The target is 7-cyano-7-deazaguanine synthase from Cupriavidus taiwanensis.

Target sequence: MTQRAIVLLSGGLDSATVLAMARAQGFETYALSMRYGQRHSSELEAAKRVAAALGAVRHEIVDLDLRRFGGSALTDDALEVPTDGASGGIPVTYVPARNTIMLSLALGWAEAVGGRDLFFGANAVDYSGYPDCRPEYVAAYETLANLATKAGVEGDRFRVHAPIIDMTKGEIIRAGIALGVDYSLTVSCYQADDDGRACGVCDSCRIRRAGFEAAGVPDPTRYQAAA

Starting minibinder: SMADKVFKILEALNKIIAKLRIKKKKAQKLVDTGAAGGKADKYRRLIKRLSKILAPLDKIFEFLVKLFIKYRKIKYLKRRKKENQ

Co-folded model of the target and the binder:
């Protein structure tokens, strides 16, 4: 019987590669995306294109604006301190506990559809300081998943997969191409325009561009006109 | 695990491919910009040779990616079988 997997899908290149890996491993894939602000609507459109291209059987988009929690999920909302606190101008992309929140949504959905496998794009190479991108976090969340669910308590165990956790961006890109990922469908830019064109200058754009160079692959990214 | 061993080979091969692609890109830039001068034919020959070397390396890398996924699947199935006992 084909196993069902929930895959966190942001529309960026890392999550697209993870979706392809789950499919290649033989899972029937269910893609989950979060809409948590207007500034990333082109990223969600990218997620829809990626989910369709890689054959996800369902794609659910959950609306949850974590910015409203004051530093997102944990504190007074420094997001409302726009000027002087703009170092906290805490980009929508910096969301405390984001992986835990998203995996928990995925966990609920997995149990509801009879899936037992959760996939996400945690990467310790580019994000080594982030607590929710480490192997020990993945293991701890898997323990939590099996304590927190009826299926898990009854012995029908959940598994949490982070298949790109040790990969460089160039390795991710080259692996994804081997698995049929079309990276022109993806959006990784923190400041993408409404058409999904990348700014070319943010840290995400620099990492993405360097990744294509390291992979030896022409950069398919559509860029905005120079500012 | 076998997936971990395959991944270490992937890491090593990726470093080799990356070095060769950088060398090819530098040579191509010299030819394209005219900076090669009288050495242009030398760099065109180098580019052609590097392309011939890179093609089979790219195919080996693609095979190793699929093998990596296969071993991850085998590890998953063994774990699932153990959990069901």
């Amino acid at each position: 019987m084909t196993q069902r997997a929930i895959v966190l899908l942001s529309g960026g290149l890392d999550s697209a590669t993870v979706l392809a890996m789950a499919r290649a491993q033989g899972f029937e894939t269910y893609a989950l995306s979060m809409r948590y602000g207007q500034r990333h609507s082109s990223e969600l459109e990218a997620a829809k294109r990626v989910a369709a291209a890689l054959g996800a059987v369902r794609h659910e988009i959950v609306d949850l604006d974590l910015r409203r929690f004051g530093g997102s999920a944990l504190t007074d909302d420094a997001l409302e301190v726009p000027t002087d606190g703009a170092s906290g101008g805490i980009p929508v992309t910096y969301v405390p506990a984001r992986n835990t929140i998203m995996l928990s949504l995925a966990l609920g959905w997995a149990e509801a559809v009879g899936g037992r496998d959760l996939f996400f794009g945690a990467n310790a190479v580019d994000y080594s300081g982030y607590p929710d991108c480490r192997p020990e976090y993945v293991a701890a969340y898997e323990t939590l998943a099996n304590l927190a669910t009826k299926a898990g308590v009854e012995g029908d165990r959940f598994r949490v997969h982070a298949p790109i956790i040790d990969m460089t961006k160039g390795e991710i890109i080259r692996a994804g191409i081997a698995l049929g990922v079309d990276y022109s469908l993806t959006v990784s830019c923190y400041q993408a325009d409404d058409d999904g064109r990348a700014c070319g200058v943010c840290d995400s754009c620099r990492i993405r561009r360097a990744g294509f160079e390291a992979a030896g692959v022409p950069d398919p990214t559509r860029y905005q006109a120079a500012a | 695990s076998m997936a971990d061993k395959v991944f270490k080979i992937l890491e090593a091969l990726n470093k080799i491919i990356a070095k060769l692609r950088i060398k090819k890109k530098k040579a191509q830039k010299l030819v394209d910009t005219g900076a090669a001068g009288g050495k242009a034919d030398k760099y065109r020959r180098l580019i052609k040779r590097l392309s011939k070397i890179l093609a089979p390396l790219d195919k080996i890398f693609e095979f190793l990616v699929k093998l990596f996924i296969k071993y991850r699947k085998i590890k998953y199935l063994k774990r699932r079988k153990k959990e069901n006992q």

All structures and outcomes here are computed predictions, judged at the binding interface, and none is measured.

## Round 1

Binder Glu11 sits near the target's like-charged Glu171, and Ala18 grazes target Ala214. What does changing glutamate 11 to lysine and alanine 18 to aspartate do to the predicted interaction?

It tightens it greatly, and this design becomes the parent for further edits. Lys11 forms a salt bridge with target Glu171 and a hydrogen bond to the Asp166 backbone, while Asp18 takes over from binder Asp58 in pairing with target Arg174. Better charge matching probably explains the joint gain.

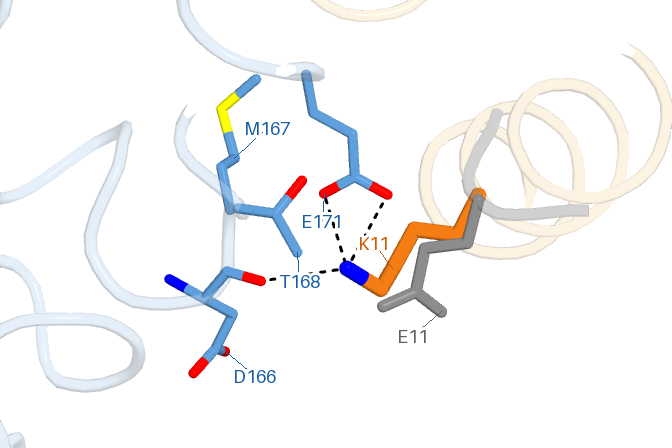
Glutamate 11 to lysine, with the old side chain gray, the new one orange and target residues, including Asp166 and Glu171, blue. Dashes in these pictures mark polar contacts in a single prediction; the text follows the consensus of the predictions, so the two can differ.

## Round 2

Binder Lys25 pairs with target Glu213, Ile69 rests on target Met21, Ala24, Gln25 and Leu179, and Arg80 touches target Gln3. Would lysine 25 to arginine, isoleucine 69 to tryptophan and arginine 80 to glutamate make a stronger or weaker binder?

Much weaker, by prediction, so the parent stays. The binder cannot be placed reliably on the target. Tryptophan may be too bulky for the patch under position 69, though no edit is isolated.

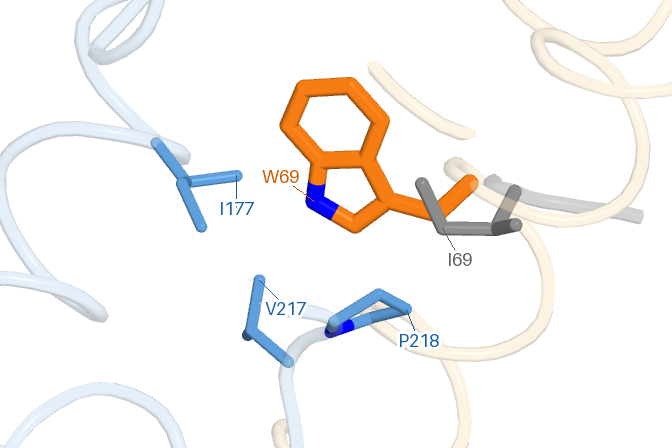
Isoleucine 69 to tryptophan, with the parent overlaid and target Ile177, Val217 and Pro218 drawn.

## Round 3

Binder Glu62 lies against target Ala178, while Arg79 pairs with target Glu142 and touches Arg159. Are glutamate 62 to arginine and arginine 79 to glutamate good or bad for predicted binding?

Neither, and the parent is kept. Arg62 still meets target Ala178, and Glu79 pairs with target Arg159. Trading one charged partner for another seems to balance out.

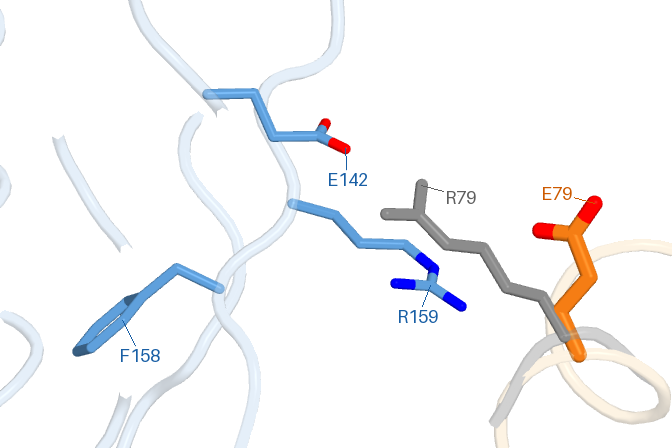
Arginine 79 to glutamate beside target Glu142 and Arg159.

## Round 4

Binder Lys11 bonds to target Asp166 and Glu171, Ile69 covers the target's Met21 patch, and Glu83 touches target Arg157 and pairs with Arg159. Are lysine 11 to tyrosine, isoleucine 69 to histidine and glutamate 83 to alanine beneficial, detrimental or neutral?

Strongly detrimental in the prediction, and all are dropped. No trustworthy arrangement of the complex emerges. Removing charged partners while putting a polar ring on a largely nonpolar patch may be the cause.

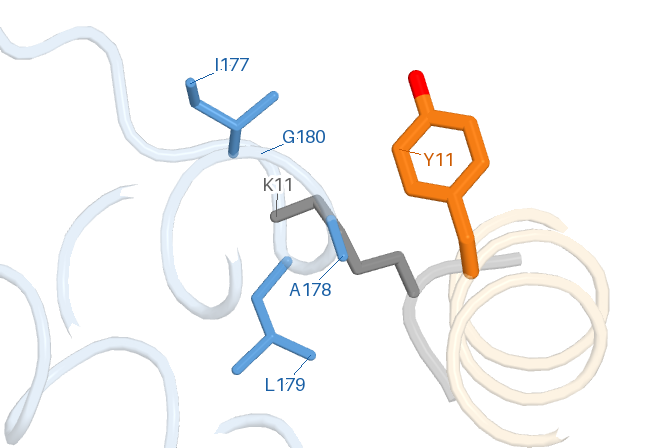
Lysine 11 to tyrosine, with the parent overlaid and target Ile177 through Gly180 drawn.

## Round 5

Binder Lys66 brushes target Ala178, and Glu83 meets target Arg157 and Arg159. Would you expect lysine 66 to tyrosine and glutamate 83 to glutamine to destabilise the complex?

Yes, it is predicted to be far less stable, so the parent stands. Tyr66 finds no lasting contact, and Gln83 touches target Arg157 but loses the salt bridge. Binder Arg79 now sits near the like charge of target Arg159, a repulsion the acid may have been offsetting.

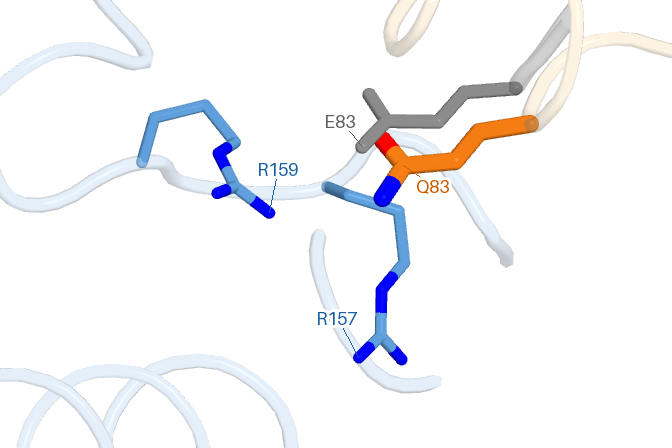
Glutamate 83 to glutamine beside target Arg157 and Arg159.

## Round 6

Binder Val65 nestles against target Ala175, Ala178 and Leu179, and Glu83 pairs with target Arg159. Is predicted binding preserved, improved or reduced after valine 65 to isoleucine and glutamate 83 to glycine?

Sharply reduced, and neither edit is kept. Ile65 has the same neighbours as valine, but Gly83 hardly reaches the target. The lost salt bridge is again a suspect, although glycine may also loosen the helix.

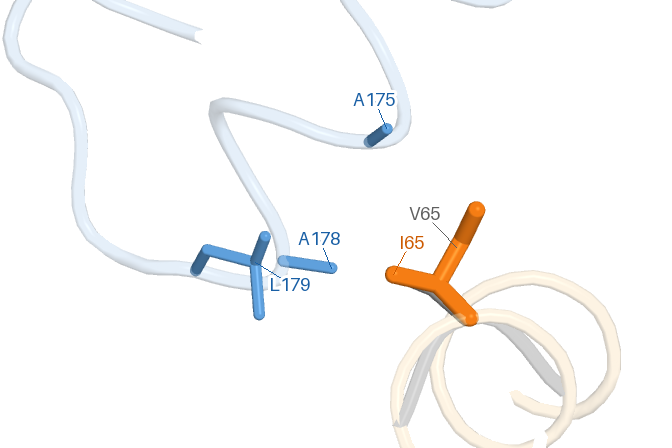
Valine 65 to isoleucine beside target Ala175, Ala178 and Leu179.

## Round 7

Binder Phe7 lies on target Asp166 and Met167, Ile69 on the target's Met21 patch, and Glu83 against target Arg157 and Arg159. What do phenylalanine 7 to glycine, isoleucine 69 to leucine and glutamate 83 to aspartate do to the modelled interaction?

They loosen it greatly, and the parent remains. Gly7 has no steady contact and Leu69 misses target Ala24, while Asp83 keeps the salt bridge to target Arg159. Lost packing is a likely cause, but the blame cannot be divided.

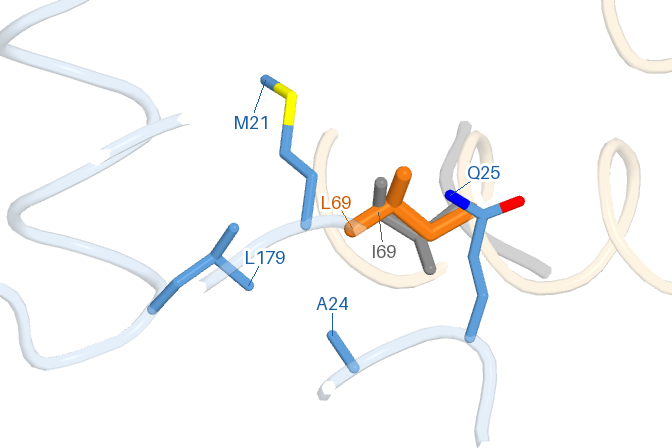
Isoleucine 69 to leucine among target Met21, Ala24, Gln25 and Leu179.

## Round 8

Binder Arg21 contacts target Ala215 and Gly216 near the like-charged Arg174, and Lys73 leans on target Gln25. Would arginine 21 to asparagine and lysine 73 to arginine give a stronger or weaker binder?

Neither; predicted binding is comparable, so the parent stays. Asn21 touches only target Gly216, and Arg73 adds a hydrogen bond to the target's Gln25 backbone. That bond and the eased repulsion may offset the lost contact.

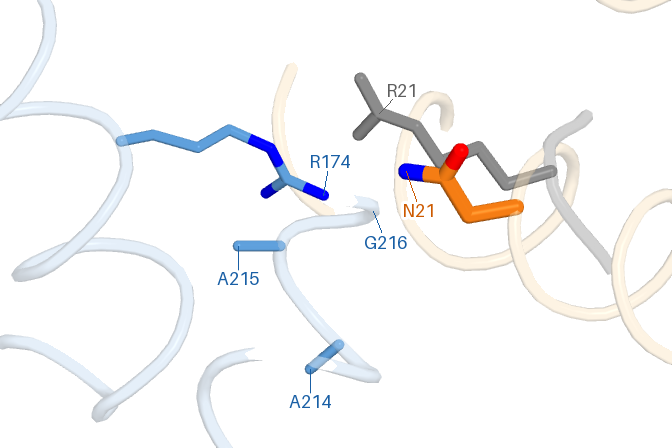
Arginine 21 to asparagine beside target Arg174, Ala215 and Gly216.

## Round 9

Binder Asn14 touches target Glu171 and hydrogen-bonds to Arg174, Val65 sits on target Ala175, Ala178 and Leu179, and Arg80 meets target Gln3. Good or bad for predicted binding: asparagine 14 to glycine, valine 65 to arginine and arginine 80 to glutamate?

Very bad, and all are discarded. The binder's position becomes too uncertain to read contacts from. A long, charged arginine plausibly fits poorly in valine's nonpolar site, though the other edits may contribute.

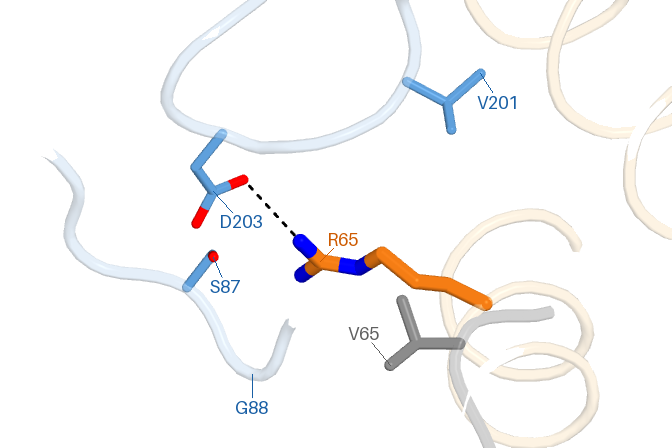
Valine 65 to arginine, with the parent overlaid and target Ser87, Gly88, Val201 and Asp203 drawn.

## Round 10

Binder Asn14 bonds to target Arg174, Lys66 skims target Ala178, and Arg79 meets target Glu142 and Arg159. Which word fits asparagine 14 to arginine, lysine 66 to methionine and arginine 79 to serine: beneficial, detrimental or neutral?

Detrimental, by a wide predicted margin, leaving the parent in place. There is no dependable pose, so repulsion between Arg14 and target Arg174 is only a guess at the cause.

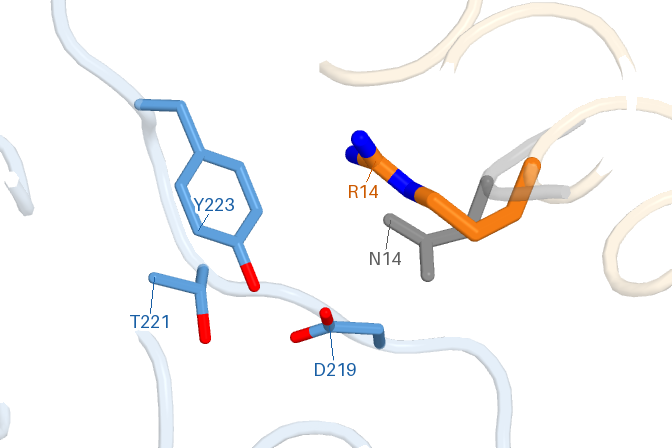
Asparagine 14 to arginine, with the parent overlaid and target Asp219, Thr221 and Tyr223 drawn.

## Round 11

Binder Ile17 touches target Arg174, Arg21 lies near that same positive charge, and Arg79 pairs with target Glu142. Would you expect isoleucine 17 to leucine, arginine 21 to asparagine and arginine 79 to aspartate to destabilise the complex?

No, it is predicted to be slightly more stable, and this becomes the parent. Leu17 stays on target Arg174, and Asn21 hydrogen-bonds to the target's Ala214 backbone. Asp79 scarcely reaches target Arg159, but binder Arg80 gains bonds to target Asp117 and the Arg116 and Arg157 backbones. Less positive charge near the target's arginines may help.

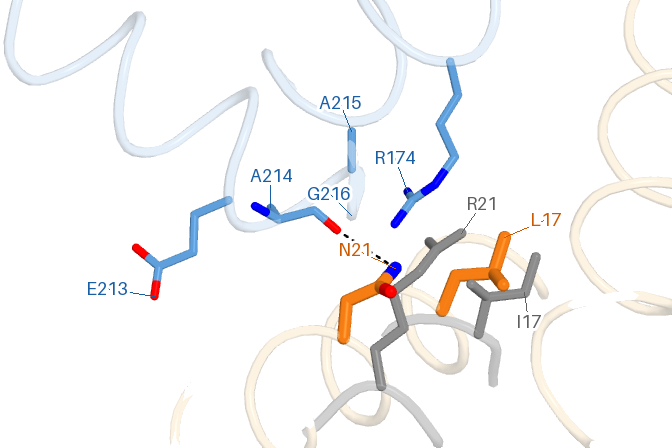
Arginine 21 to asparagine and isoleucine 17 to leucine beside target Arg174, Ala214 and Gly216.

## Round 12

Binder Phe7 rests on target Asp166 and Met167, Lys78 has no regular partner, and Glu83 meets target Arg157 and Arg159. Is predicted binding preserved, improved or reduced following phenylalanine 7 to arginine, lysine 78 to arginine and glutamate 83 to aspartate?

Slightly improved, and all three carry forward. Arg7 still touches target Met167 and forms salt bridges with Asp166 and Glu171. Arg78 stays free, and Asp83 pairs with target Arg159. Binder Lys11 loses its bonds to the residues Arg7 now engages, which may limit the gain.

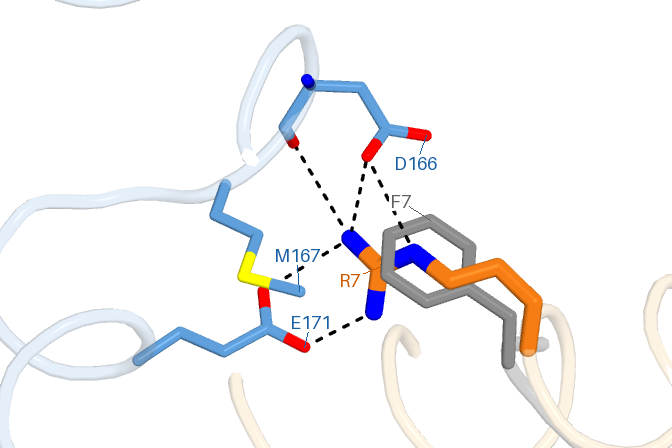
Phenylalanine 7 to arginine beside target Asp166, Met167 and Glu171.

## Round 13

Binder Asn21 bonds to target Ala214, Phe61 lies across target Glu171 and Arg174, and Ile69 fills the target's Met21 patch. What do asparagine 21 to leucine, phenylalanine 61 to glutamate and isoleucine 69 to serine do to the predicted interaction?

They loosen it, so the parent is retained. Leu21 loses the hydrogen bond, Glu61 touches only target Arg174, and Ser69 reaches only target Ala24. Thinner nonpolar packing and the missing bond probably share the cost.

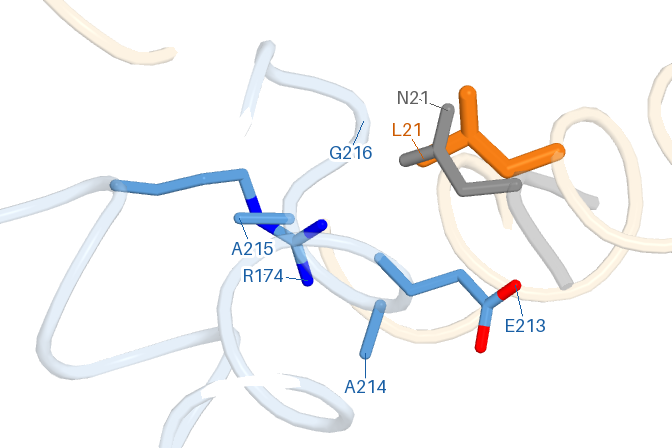
Asparagine 21 to leucine beside target Ala214 and Gly216.

## Round 14

Binder Asn14 hydrogen-bonds to target Thr168, Glu171 and Arg174, Lys29 has no stable contact, and Ile69 covers the target's Met21 patch. With asparagine 14 to aspartate, lysine 29 to arginine and isoleucine 69 to methionine, is the binder stronger or weaker?

Neither, as modelled, and the parent stays. Met69 covers the same patch, and Arg29 pairs with target Glu213. Asp14 gains a salt bridge to target Arg174 as binder Asp18 loses its own, and sits near the target's negative Glu171, so the effects may cancel.

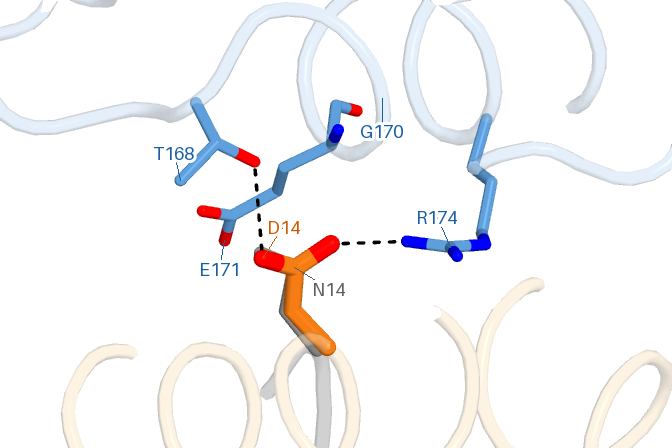
Asparagine 14 to aspartate among target Thr168, Glu171 and Arg174.

## Round 15

Binder Arg7 pairs with target Asp166 and Glu171, and Lys25 rests on target Glu213. Are arginine 7 to valine and lysine 25 to tyrosine good or bad for predicted binding?

Bad, and neither is adopted. Val7 loses steady contact with the target. Tyr25 hydrogen-bonds to target Glu213 and binder Lys11 returns to target Asp166 and Glu171, but these apparently cannot replace the long arginine.

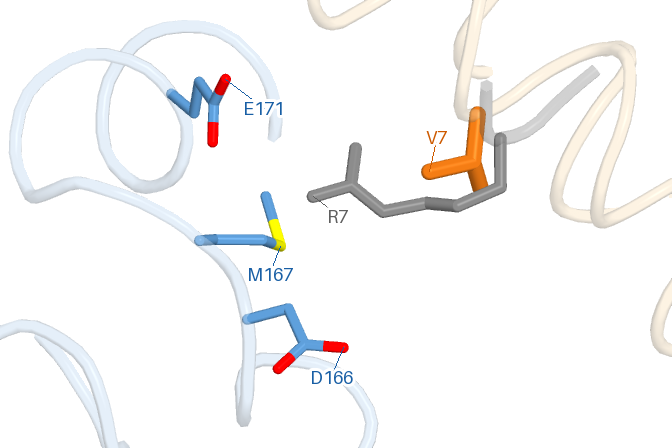
Arginine 7 to valine beside target Asp166, Met167 and Glu171.

## Round 16

Binder Asn14 bonds to target Thr168, Glu171 and Arg174, Phe61 touches the latter two, and Asp79 grazes target Arg159. Would you call asparagine 14 to leucine, phenylalanine 61 to tryptophan and aspartate 79 to asparagine beneficial, detrimental or neutral?

Detrimental to predicted binding, so the parent holds. Trp61 bonds to the target's Arg174 backbone, and Asn79 remains marginal. Leu14 packs without hydrogen bonds, and binder Asp18 and Asn21 lose theirs, suggesting that this polar network matters.

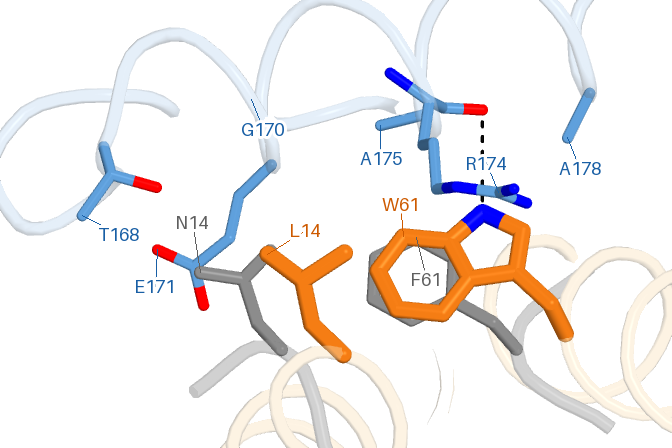
Asparagine 14 to leucine and phenylalanine 61 to tryptophan around target Thr168, Glu171 and Arg174.

## Round 17

Binder Lys25 leans on target Glu213, and Phe68 only just reaches target Met21 and Met167. Would you expect lysine 25 to alanine and phenylalanine 68 to tryptophan to destabilise the complex?

No, a slight stabilisation is predicted, and both edits enter the parent. Ala25 still touches target Glu213, while Trp68 settles against target Met21, Pro163 and Met167. The larger ring probably fills nonpolar space that phenylalanine leaves open.

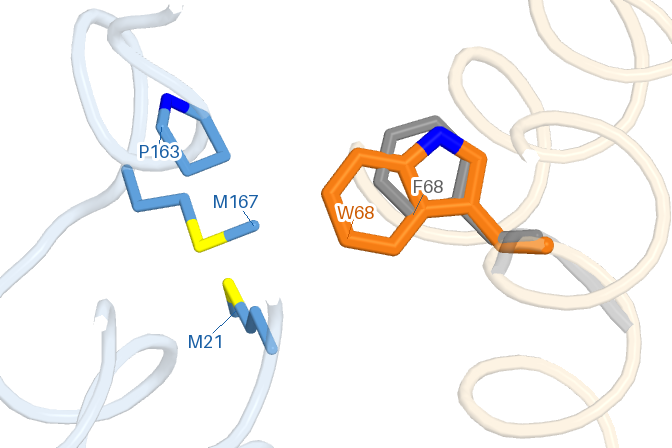
Phenylalanine 68 to tryptophan beside target Met21, Pro163 and Met167.

## Round 18

Binder Asn14 bonds to target Thr168 and Arg174, Asp79 brushes target Arg159, and Asp83 pairs with it. Is predicted binding preserved, improved or reduced after asparagine 14 to aspartate, aspartate 79 to glutamate and aspartate 83 to glutamate?

Preserved, and the parent is unchanged. Both glutamates pair with target Arg159, Glu83 also with target Arg157, and Asp14 with target Arg174. The added salt bridges bring no clear gain, perhaps because Asp14 also approaches the target's negative Glu171.

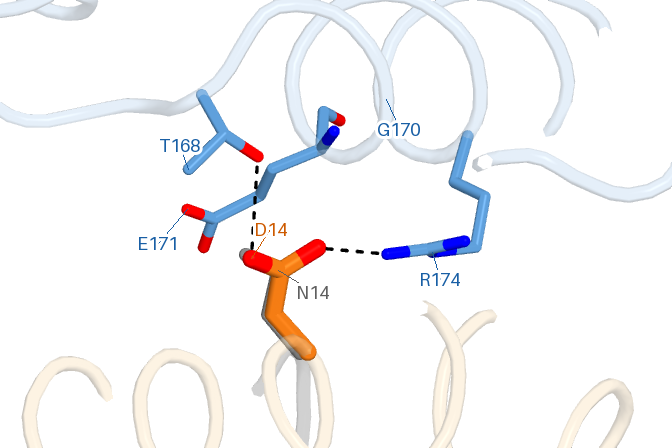
Asparagine 14 to aspartate beside target Thr168, Glu171 and Arg174.

## What does this target want from a binder?

The best design comes from round 17, combines the edits of rounds 1, 11, 12 and 17, and is predicted to bind far better than the start.

Its sequence: SMADKVRKILKALNKILDKLNIKKAKAQKLVDTGAAGGKADKYRRLIKRLSKILAPLDKIFEFLVKLWIKYRKIKYLRDRKKDNQ

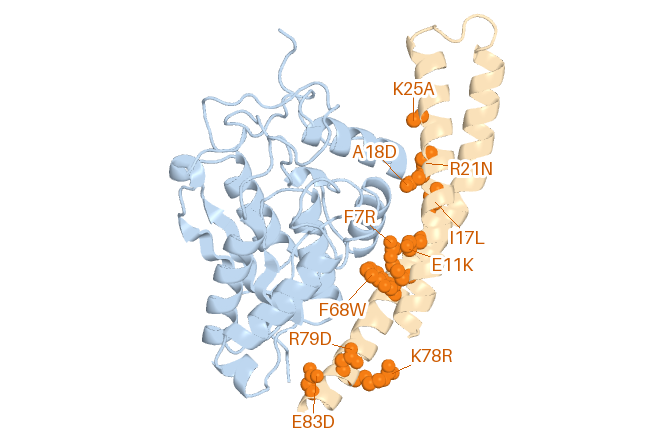
The whole final complex, with the target pale blue, the binder pale orange and side chains that differ from the start as orange spheres.

On the binder's first helix, the predictions favor matched charges and hydrogen bonds. Long, positive side chains at 7 and 11 face target Asp166 and Glu171, and aspartate at 18 meets target Arg174; Lys11 and Asp18 together bring the largest gain. Asparagine suits 21, by the target's Ala214 backbone, and also 14, where aspartate appears tolerated.

On the second helix, they favor fitted nonpolar packing: Phe61 across target Glu171 and Arg174, Val65 on target Ala175, Ala178 and Leu179, and Trp68 with isoleucine or methionine at 69 around target Met21. An acid at 83 pairs with target Arg159. Binder Tyr76 and Arg80 both bond to target Asp117, though Tyr76 is never varied.

The predictions disfavor designs with a small residue at 7, glycine, leucine or arginine at 14, arginine at 65, a ring or serine at 69, glutamate at 80, or no charge at 83. These edits always come with others, so each warning is an inference.